A binder for this site on the GreA/GreB family elongation factor from Galbibacter faces a problem of mixed chemistry: leucine and phenylalanine side chains, which favor burial, lie beside charged and polar groups, which need water or a partner. All structures and binding changes described here are computational predictions, not experimental observations.

Target sequence: MKMIMTYQEPIVEKREYVLLKRLISLSNFHFDARHSEEIKKLSELLKSAKVLDEEQMPQDIVRLQTTVTVSQFESSDMRFQIVLPDAVTIKEQHKSVLSSIGVACFGQVLGSEIQIISEGIVKQYSIVKVNQPNTTKSSVSLDHDND

Starting binder sequence: NFKKMTIEELKKRLRRTEREFDKYDYERDMLEYQGKLTEEAEKFFESKLKGLAREIIGLLILIYEFEAQQ

Backbone model:
């Protein structure tokens, strides 16, 4: 089993980087006190991020509005779209970028291993599919070759 | 409700709202420094700043979505 080690920094698109930095700066005005850990993680992610222009963004990086499929050992896959906090937090298939799973996936490449801590339990996932909005060719998965 | 605004109108409103946020934030800080921030005034500023922050975030989201589709 390969350890979860990445030699690659998070990758964030320039406009998304600026937007998220602004959201973090406004978080002190009571967005959601329950997300203080995730806000710290997102802030740290942005400090180490490689920031690219839209034209340079790889299609296999989790971004805002990316639909992500993650797999967990001995469990069904989970599929959700990464959204901004005010978008649609009640919808079943959306996860805020400020949620535990959202911040863990954001900026990561297809195939990354991620961990979250939920109610004292460490949960580990692998990113197995990344679907970008607005194009059918933005969908990338580890089983894409059908072999 | 920003459905019928152009991108330029959204950006102009964003700048205006950010200036308004800064103005109230500064006013609150000055009253607190002077020891004149009553409990009633604190509730007013918190409500006002929270509303302005929510509007700023909504405008940022709409501008992002507009530019992402271009």
């Amino acid at each position: 089993m390969k350890m979860i080690m990445t030699y690659q920094e998070p990758i964030v698109e320039k406009r998304e980087y600026v937007l998220l930095k602004r959201l973090i700066s406004l978080s002190n005005f009571h967005f959601d006190a329950r997300h203080s850990e995730e806000i710290k993680k997102l802030s740290e992610l942005l400090k180490s991020a490689k920031v690219l222009d839209e034209e340079q963004m790889p299609q296999d990086i989790v971004r805002l509005q990316t639909t992500v499929t993650v797999s967990q050992f001995e469990s069904s896959d989970m599929r959700f779209q990464i959204v901004l906090p005010d978008a649609v937090t009640i919808k079943e298939q959306h996860k805020s970028v400020l949620s535990s799973i959202g911040v863990a996936c954001f900026g990561q490449v297809l195939g990354s291993e991620i961990q979250i801590i939920s109610e004292g339990i460490v949960k580990q996932y692998s990113i197995v599919k990344v679907n970008q909005p607005n194009t059918t060719k933005s969908s990338v998965s580890l089983d894409h070759d059908n072999d | 409700n920003f459905k019928k605004m152009t991108i330029e109108e959204l950006k102009k409103r964003l700048r205006r709202t950010e200036r308004e946020f800064d103005k109230y934030d500064y006013e609150r800080d000055m009253l607190e420094y002077q020891g004149k921030l009553t409990e009633e005034a604190e509730k007013f500023f918190e409500s006002k700043l929270k509303g302005l922050a929510r509007e700023i975030i909504g405008l940022l989201i709409l501008i992002y979505e507009f530019e992402a589709q271009q």

The site combines a helical stretch of the target, including Leu19, Arg22, Leu23, Leu26 and Phe29, with loop and strand residues such as Leu64, Gln65 and Leu84. The 70-residue binder meets it mainly through its second helix, while its first helix contributes Phe21 and a salt bridge from Glu18 to target Arg22. Each design is compared with its parent, the best design up to that point.

## Design 1: position 65

The mutation is glutamate 65 to tyrosine, in the binder's second helix, where the glutamate only grazes target Gln65. The predicted effect is favorable for binding, and this design becomes the parent. The tyrosine packs against target Gln65 and Leu84 and hydrogen-bonds to the Leu84 backbone. It probably gains by pairing a ring that covers nonpolar surface with a polar group that reaches the main chain.

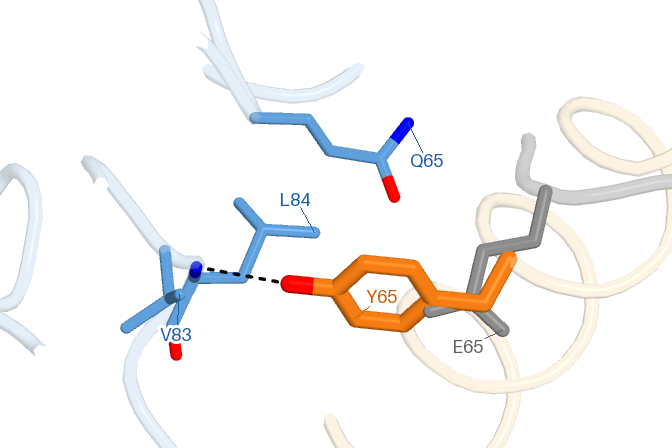
Glutamate 65 to tyrosine near target Gln65, Val83 and Leu84, with the old side chain gray, the new one orange and target residues blue. Each close-up shows one of several predicted models, with close polar atoms joined by dashes; the description keeps to bonds found in a majority of the models.

## Design 2: position 60

Binder Leu60, in the second helix, lies against target Leu19 and Arg22. With leucine 60 to aspartate, the binder is predicted to bind less tightly, so the parent stays. The aspartate still touches Leu19 and forms a salt bridge with Arg22, and binder Glu67 gains another with target Arg15. These pairings apparently do not repay the loss of nonpolar packing and the cost of desolvating a carboxylate.

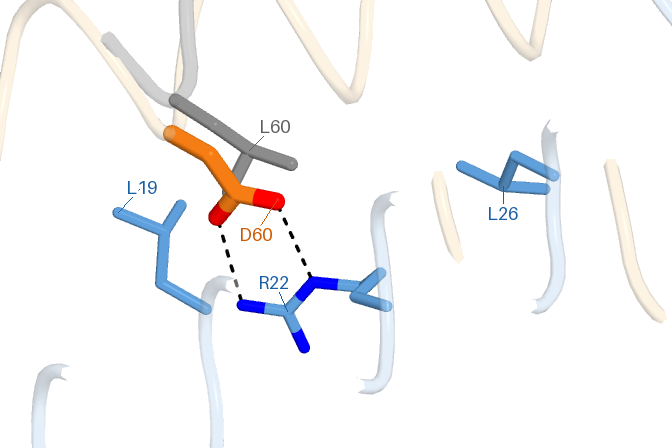
Leucine 60 to aspartate, with target Leu19, Arg22 and Leu26.

## Design 3: positions 14 and 60

This design combines leucine 14 to valine with leucine 60 to methionine. Binder Leu14, in the first helix, brushes target Arg22, while Leu60 contacts Leu19 and Arg22. According to the model, the pair decreases binding, and neither is kept. Valine makes no lasting target contact, and methionine keeps the leucine's partners. Methionine's flexibility or poorer helix packing around valine could be responsible, but the two cannot be separated.

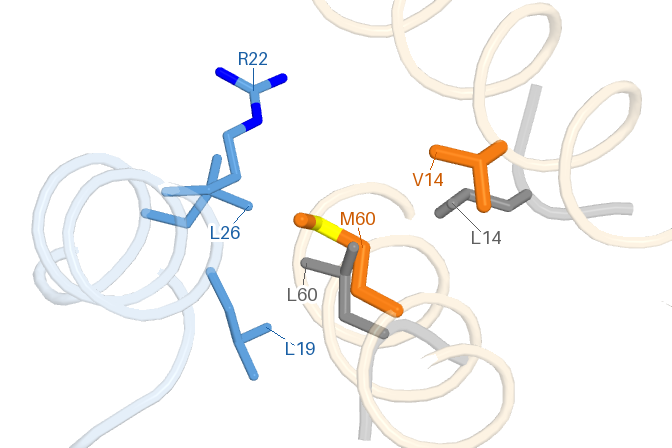
Leucine 60 to methionine and leucine 14 to valine, with target Leu19, Arg22 and Leu26.

## Design 4: position 60

Mutating leucine 60 to histidine places an imidazole where the leucine meets target Leu19 and Arg22. The computed effect on binding is unfavorable, and the parent stands. Histidine touches the same residues, but binder Tyr64 loses target Leu84, while binder Glu67 pairs with target Arg15. A flat, polar ring likely fills this space less well than a branched hydrocarbon.

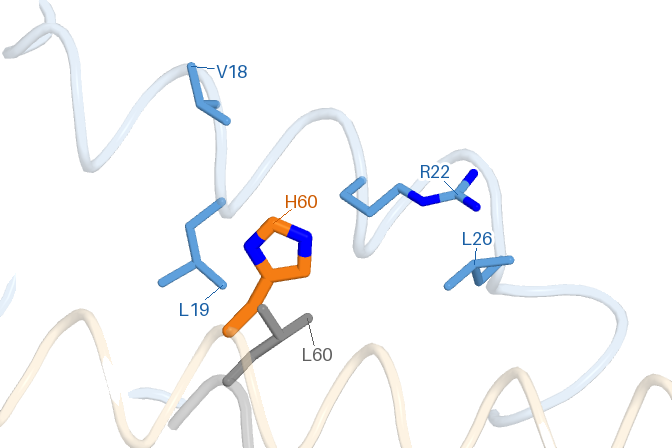
Leucine 60 to histidine, with target Val18, Leu19, Arg22 and Leu26.

## Design 5: positions 3 and 56

The mutations are lysine 3 to arginine, at a binder loop position with no persistent target contact, and isoleucine 56 to leucine, where the second helix rests on target Leu26. With both, the binder appears in the model to bind more tightly, and they enter the parent. Arg3 makes no stable contact either, and Leu56 still meets Leu26. Leucine's greater helix propensity or different branching may help, but the contacts do not explain the gain, and neither mutation is tested alone.

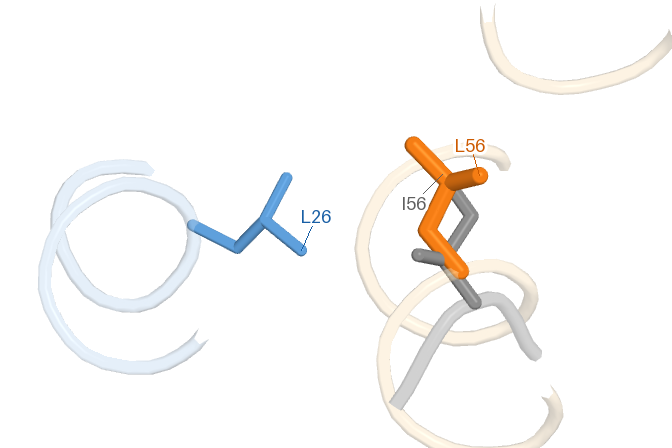
Isoleucine 56 to leucine, with target Leu26.

## Design 6: position 54

Here the mutation is arginine 54 to lysine, at a second-helix position with no consistent target partner. The model leaves binding essentially unaffected, and arginine is retained. Lysine picks up a contact with target His30, which seems to add little when one long cationic side chain replaces another.

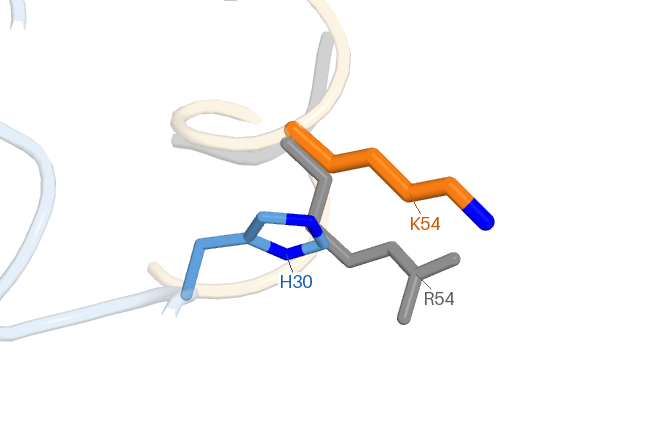
Arginine 54 to lysine, with target His30.

## Design 7: positions 21 and 61

Phenylalanine 21 to isoleucine accompanies isoleucine 61 to asparagine. In the parent, binder Phe21 covers target Leu26 and Phe29, and Ile61 contacts target Leu84. The predicted effect is strongly unfavorable, and both are discarded. The binder cannot be placed reliably, so its new contacts are unknown. Shrinking one hydrophobic residue and making another polar plausibly weakens both ends of the interface, although either might account for the loss.

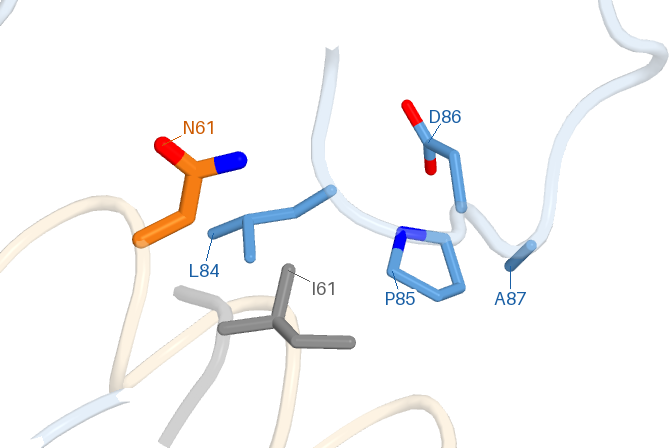
Isoleucine 61 to asparagine, with target Leu84, Pro85, Asp86 and Ala87.

## Design 8: position 60

In the current parent, binder Leu60 contacts target Leu19, Arg22 and Leu23. With leucine 60 to phenylalanine, the binder is expected to bind far less tightly, and leucine stays. The ring keeps Leu19 and Arg22 but exchanges Leu23 for Leu26. Hydrophobicity alone is evidently insufficient, and the results at this position suggest a space that suits leucine's size and shape.

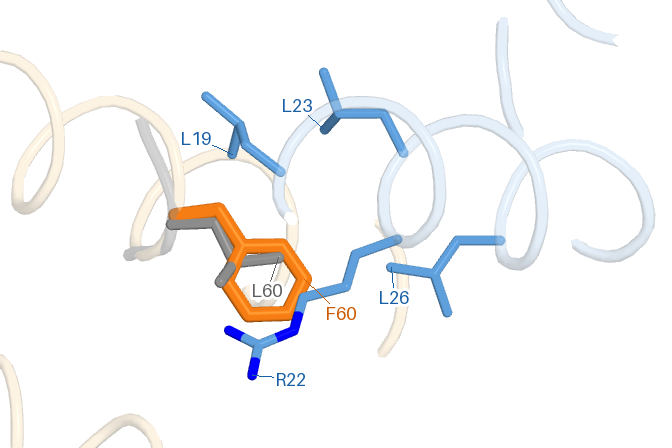
Leucine 60 to phenylalanine, with target Leu19, Arg22, Leu23 and Leu26.

## Design 9: position 64

The mutation tyrosine 64 to tryptophan enlarges a second-helix ring that lies against target Leu19, Leu64, Gln65 and Leu84. According to the model, binding is about the same, so the parent is unchanged. Tryptophan meets the same partners, suggesting that this patch accommodates a larger aromatic group without rewarding it.

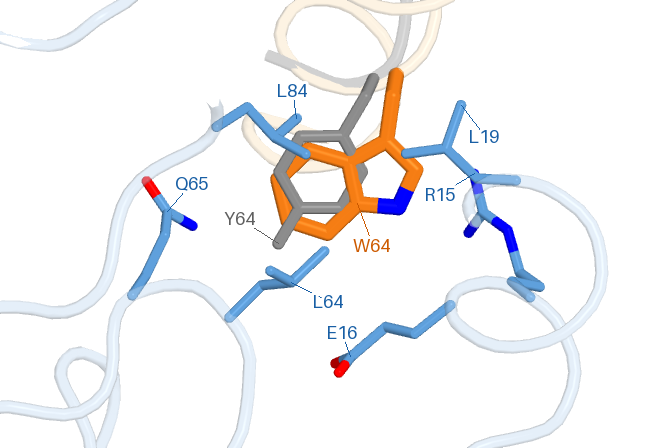
Tyrosine 64 to tryptophan, with target Arg15, Glu16, Leu19, Leu64, Gln65 and Leu84.

## Design 10: position 64

Next, tyrosine 64 to proline alters the same binder contact with target Leu19, Leu64, Gln65 and Leu84. The computed effect is highly unfavorable, and the mutation is dropped. No dependable binding geometry emerges. Proline removes the aromatic surface and cannot donate a helical backbone hydrogen bond, so both packing and helix shape may suffer.

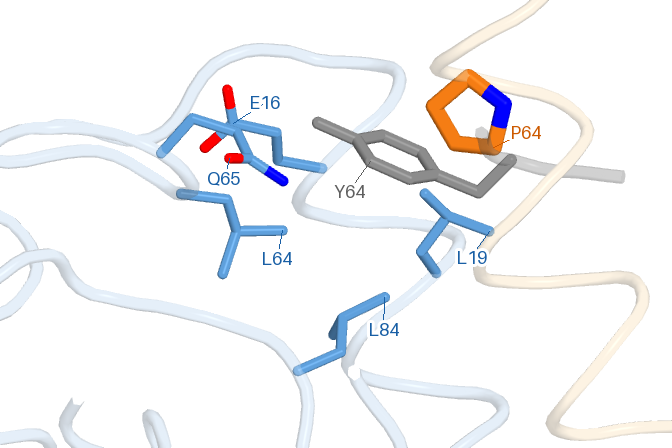
Tyrosine 64 to proline, with target Glu16, Leu19, Leu64, Gln65 and Leu84.

## Design 11: position 49

Binder Leu49, in the second helix, sits against target Phe29. With leucine 49 to phenylalanine, the binder is predicted to bind about as tightly, and leucine is kept. The new ring also contacts Phe29, while binder Phe21 loses target Leu26. Any benefit of aromatic pairing may be offset by that loss.

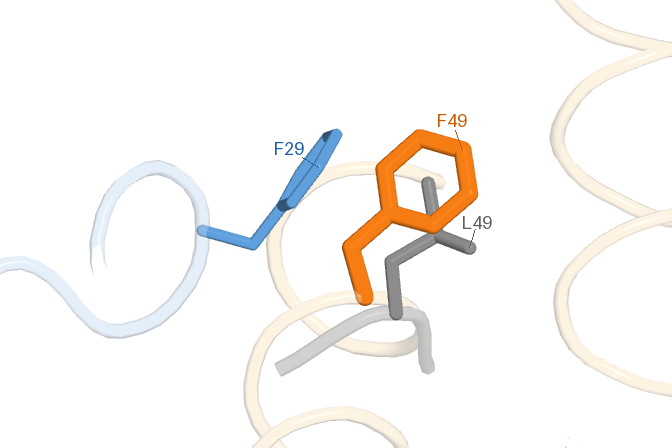
Leucine 49 to phenylalanine, with target Phe29.

## Design 12: positions 57 and 60

This design pairs isoleucine 57 to lysine with leucine 60 to glutamate. Binder Ile57 touches target Leu23, Leu26 and His30, and Leu60 touches Leu19, Arg22 and Leu23. In the model, the pair sharply decreases binding and is not carried forward. Lysine retains only Leu23, and glutamate only Arg22, with which it forms a salt bridge. Replacing hydrocarbon with charge over the target's leucines is the likely cost, though each mutation's share is unknown.

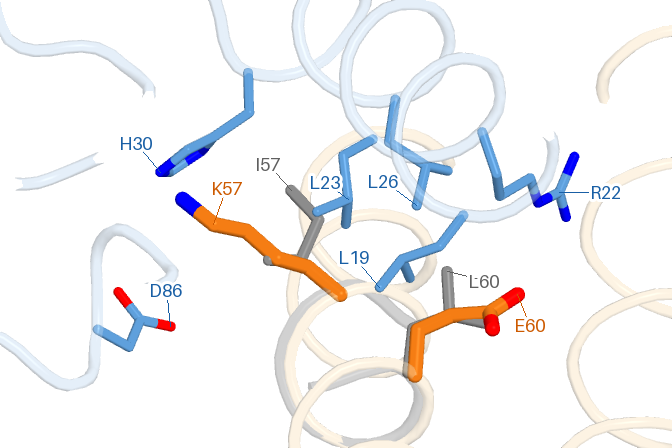
Leucine 60 to glutamate and isoleucine 57 to lysine, with target Leu19, Arg22, Leu23, Leu26, His30 and Asp86.

## Design 13: position 46

The mutation glutamate 46 to aspartate shortens a second-helix side chain that has no regular target contact. The predicted effect is neutral, and the parent stays. Aspartate likewise finds no partner, and although binder Lys50 now rests on target Phe29, the interface seems indifferent to which acid occupies position 46.

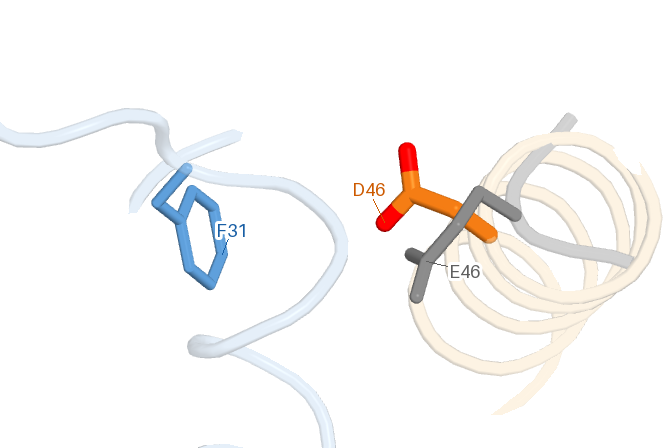
Glutamate 46 to aspartate, with target Phe31.

## Design 14: position 64

Binder Tyr64 spans target Leu19, Leu64, Gln65 and Leu84. With tyrosine 64 to arginine, the binder is predicted to bind much less tightly, and tyrosine remains. The model gives no trustworthy arrangement of the complex. Since tryptophan is tolerated, the patch probably needs a broad aromatic face, which a flexible, charged side chain cannot supply.

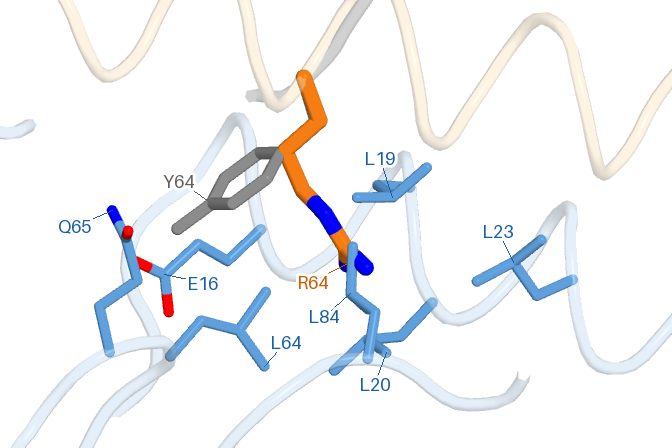
Tyrosine 64 to arginine, laid onto the parent's pose, with target Glu16, Leu19, Leu20, Leu23, Leu64, Gln65 and Leu84.

## Design 15: position 56

The mutation leucine 56 to tyrosine changes a binder residue that contacts target Leu26. According to the model, it greatly decreases binding, so leucine is retained. Tyrosine still meets Leu26, but binder Leu60 loses target Leu23. The bulkier ring may keep the helix from seating closely, as it can with leucine or isoleucine here.

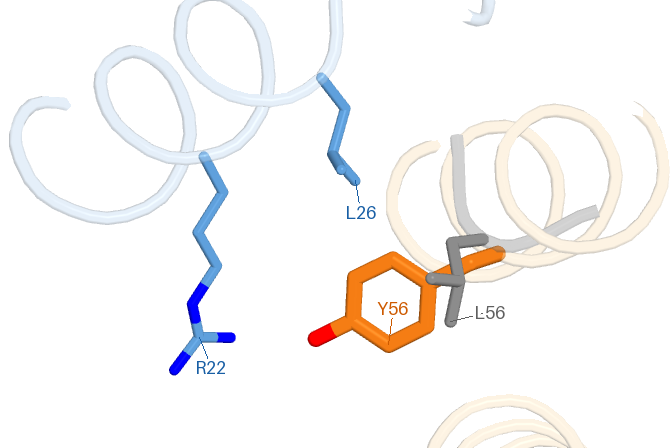
Leucine 56 to tyrosine, with target Arg22 and Leu26.

## Design 16: position 65

The mutation is tyrosine 65 to glutamine, where the binder's ring contacts target Gln65, Leu84 and Ala87 and hydrogen-bonds to the Leu84 backbone. The computed effect is strongly unfavorable, and the parent stands. Glutamine only skims target Gln65. Binder Tyr64 gains a hydrogen bond to target Glu16 but loses target Gln65, and binder Leu60 loses target Leu23. Glutamine thus resembles the original glutamate, suggesting that tyrosine's advantage lies in its packing and hydrogen bond more than in removing a charge.

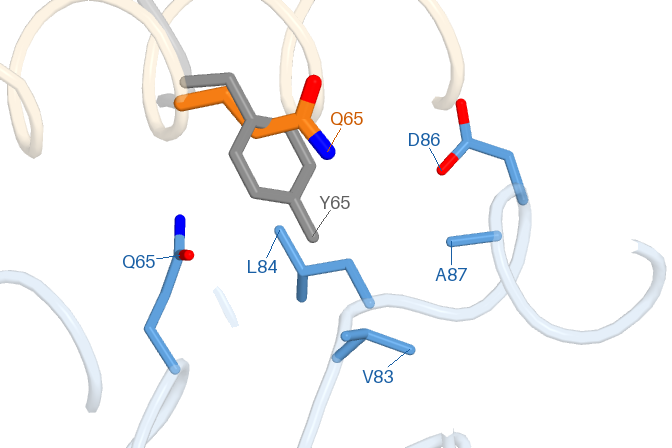
Tyrosine 65 to glutamine, with target Gln65, Val83, Leu84, Asp86 and Ala87.

## Design 17: position 50

Binder Lys50, in the second helix, makes marginal contact with target Phe29. With lysine 50 to serine, the binder is predicted to bind more tightly, and this design becomes the parent. Serine hydrogen-bonds to the Phe29 backbone. A short hydroxyl side chain probably reaches the main chain at little cost in flexibility, whereas the long lysine finds no polar partner on the target.

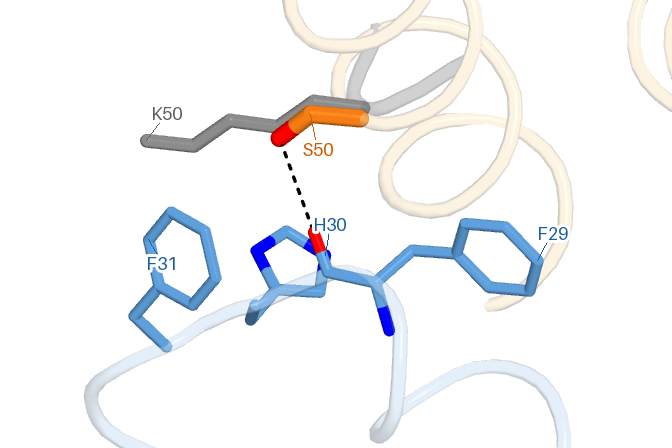
Lysine 50 to serine, with target Phe29, His30 and Phe31.

## Design 18: position 12

The mutation lysine 12 to threonine affects a first-helix position with no sustained target contact. The model leaves binding about the same, and lysine is kept. Threonine is also away from the target, which likely explains the neutral result, although binder Leu60 no longer contacts target Leu19.

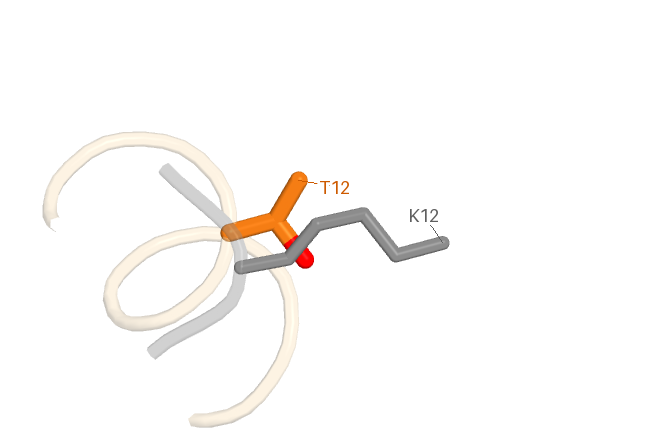
Lysine 12 to threonine, with no target residue near enough to draw.

## Design 19: position 64

The mutation tyrosine 64 to tryptophan now enters the Ser50 parent, whose tyrosine contacts target Leu19, Leu64, Gln65 and Leu84. The predicted effect is neutral, and tyrosine stays. Tryptophan preserves these partners, while binder Asp25 gains target Phe29 and binder Leu60 loses target Leu19. As in design 9, either ring appears to cover the patch adequately.

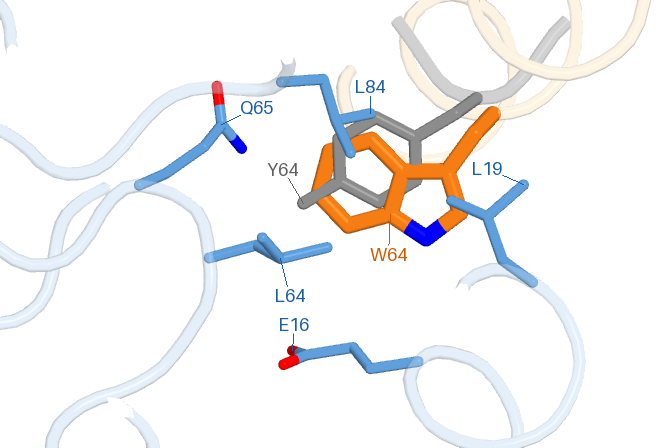
Tyrosine 64 to tryptophan in the Ser50 parent, with target Glu16, Leu19, Leu64, Gln65 and Leu84.

## The resulting binder and the target's preferences

Design 17 is the best overall, carrying lysine 3 to arginine, lysine 50 to serine, isoleucine 56 to leucine and glutamate 65 to tyrosine. It is predicted to bind far better than the starting binder, with a confidently modelled interface.

Final binder sequence: NFRKMTIEELKKRLRRTEREFDKYDYERDMLEYQGKLTEEAEKFFESKLSGLARELIGLLILIYYFEAQQ

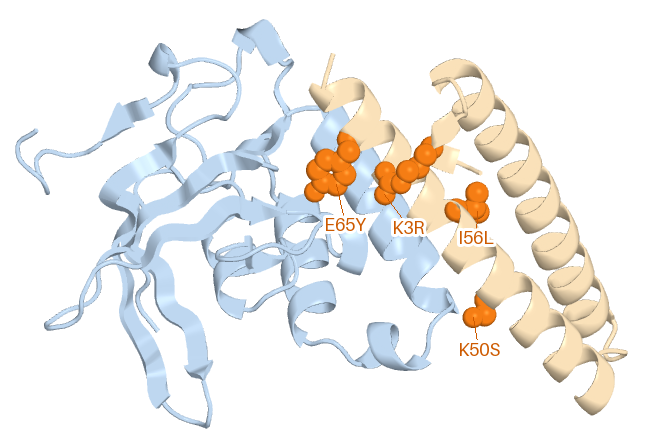
The final complex, with the target pale blue, the binder pale orange and side chains that differ from the start as orange spheres.

The predictions favor compact aliphatic residues at binder positions 56, 57 and 60, over target Leu19, Leu23 and Leu26. Leucine outperforms every alternative tried at 60. Binder Phe21 and Ile61, against target Leu26 and Phe29 and the Leu84 loop respectively, also look worth keeping, although they, like Ile57, are mutated only in pairs. Position 49 accepts leucine or phenylalanine.

Aromatic residues are favored farther along the second helix: tyrosine or tryptophan at 64, and tyrosine at 65. The polar mutations that improve predicted binding on their own, Ser50 and Tyr65, both hydrogen-bond to the target backbone, at Phe29 and Leu84 respectively.

The predictions disfavor rings at binder positions 56 and 60, proline or arginine at 64, and glutamate or glutamine at 65. They also disfavor trading central nonpolar packing for charge, even when that creates a salt bridge with target Arg22.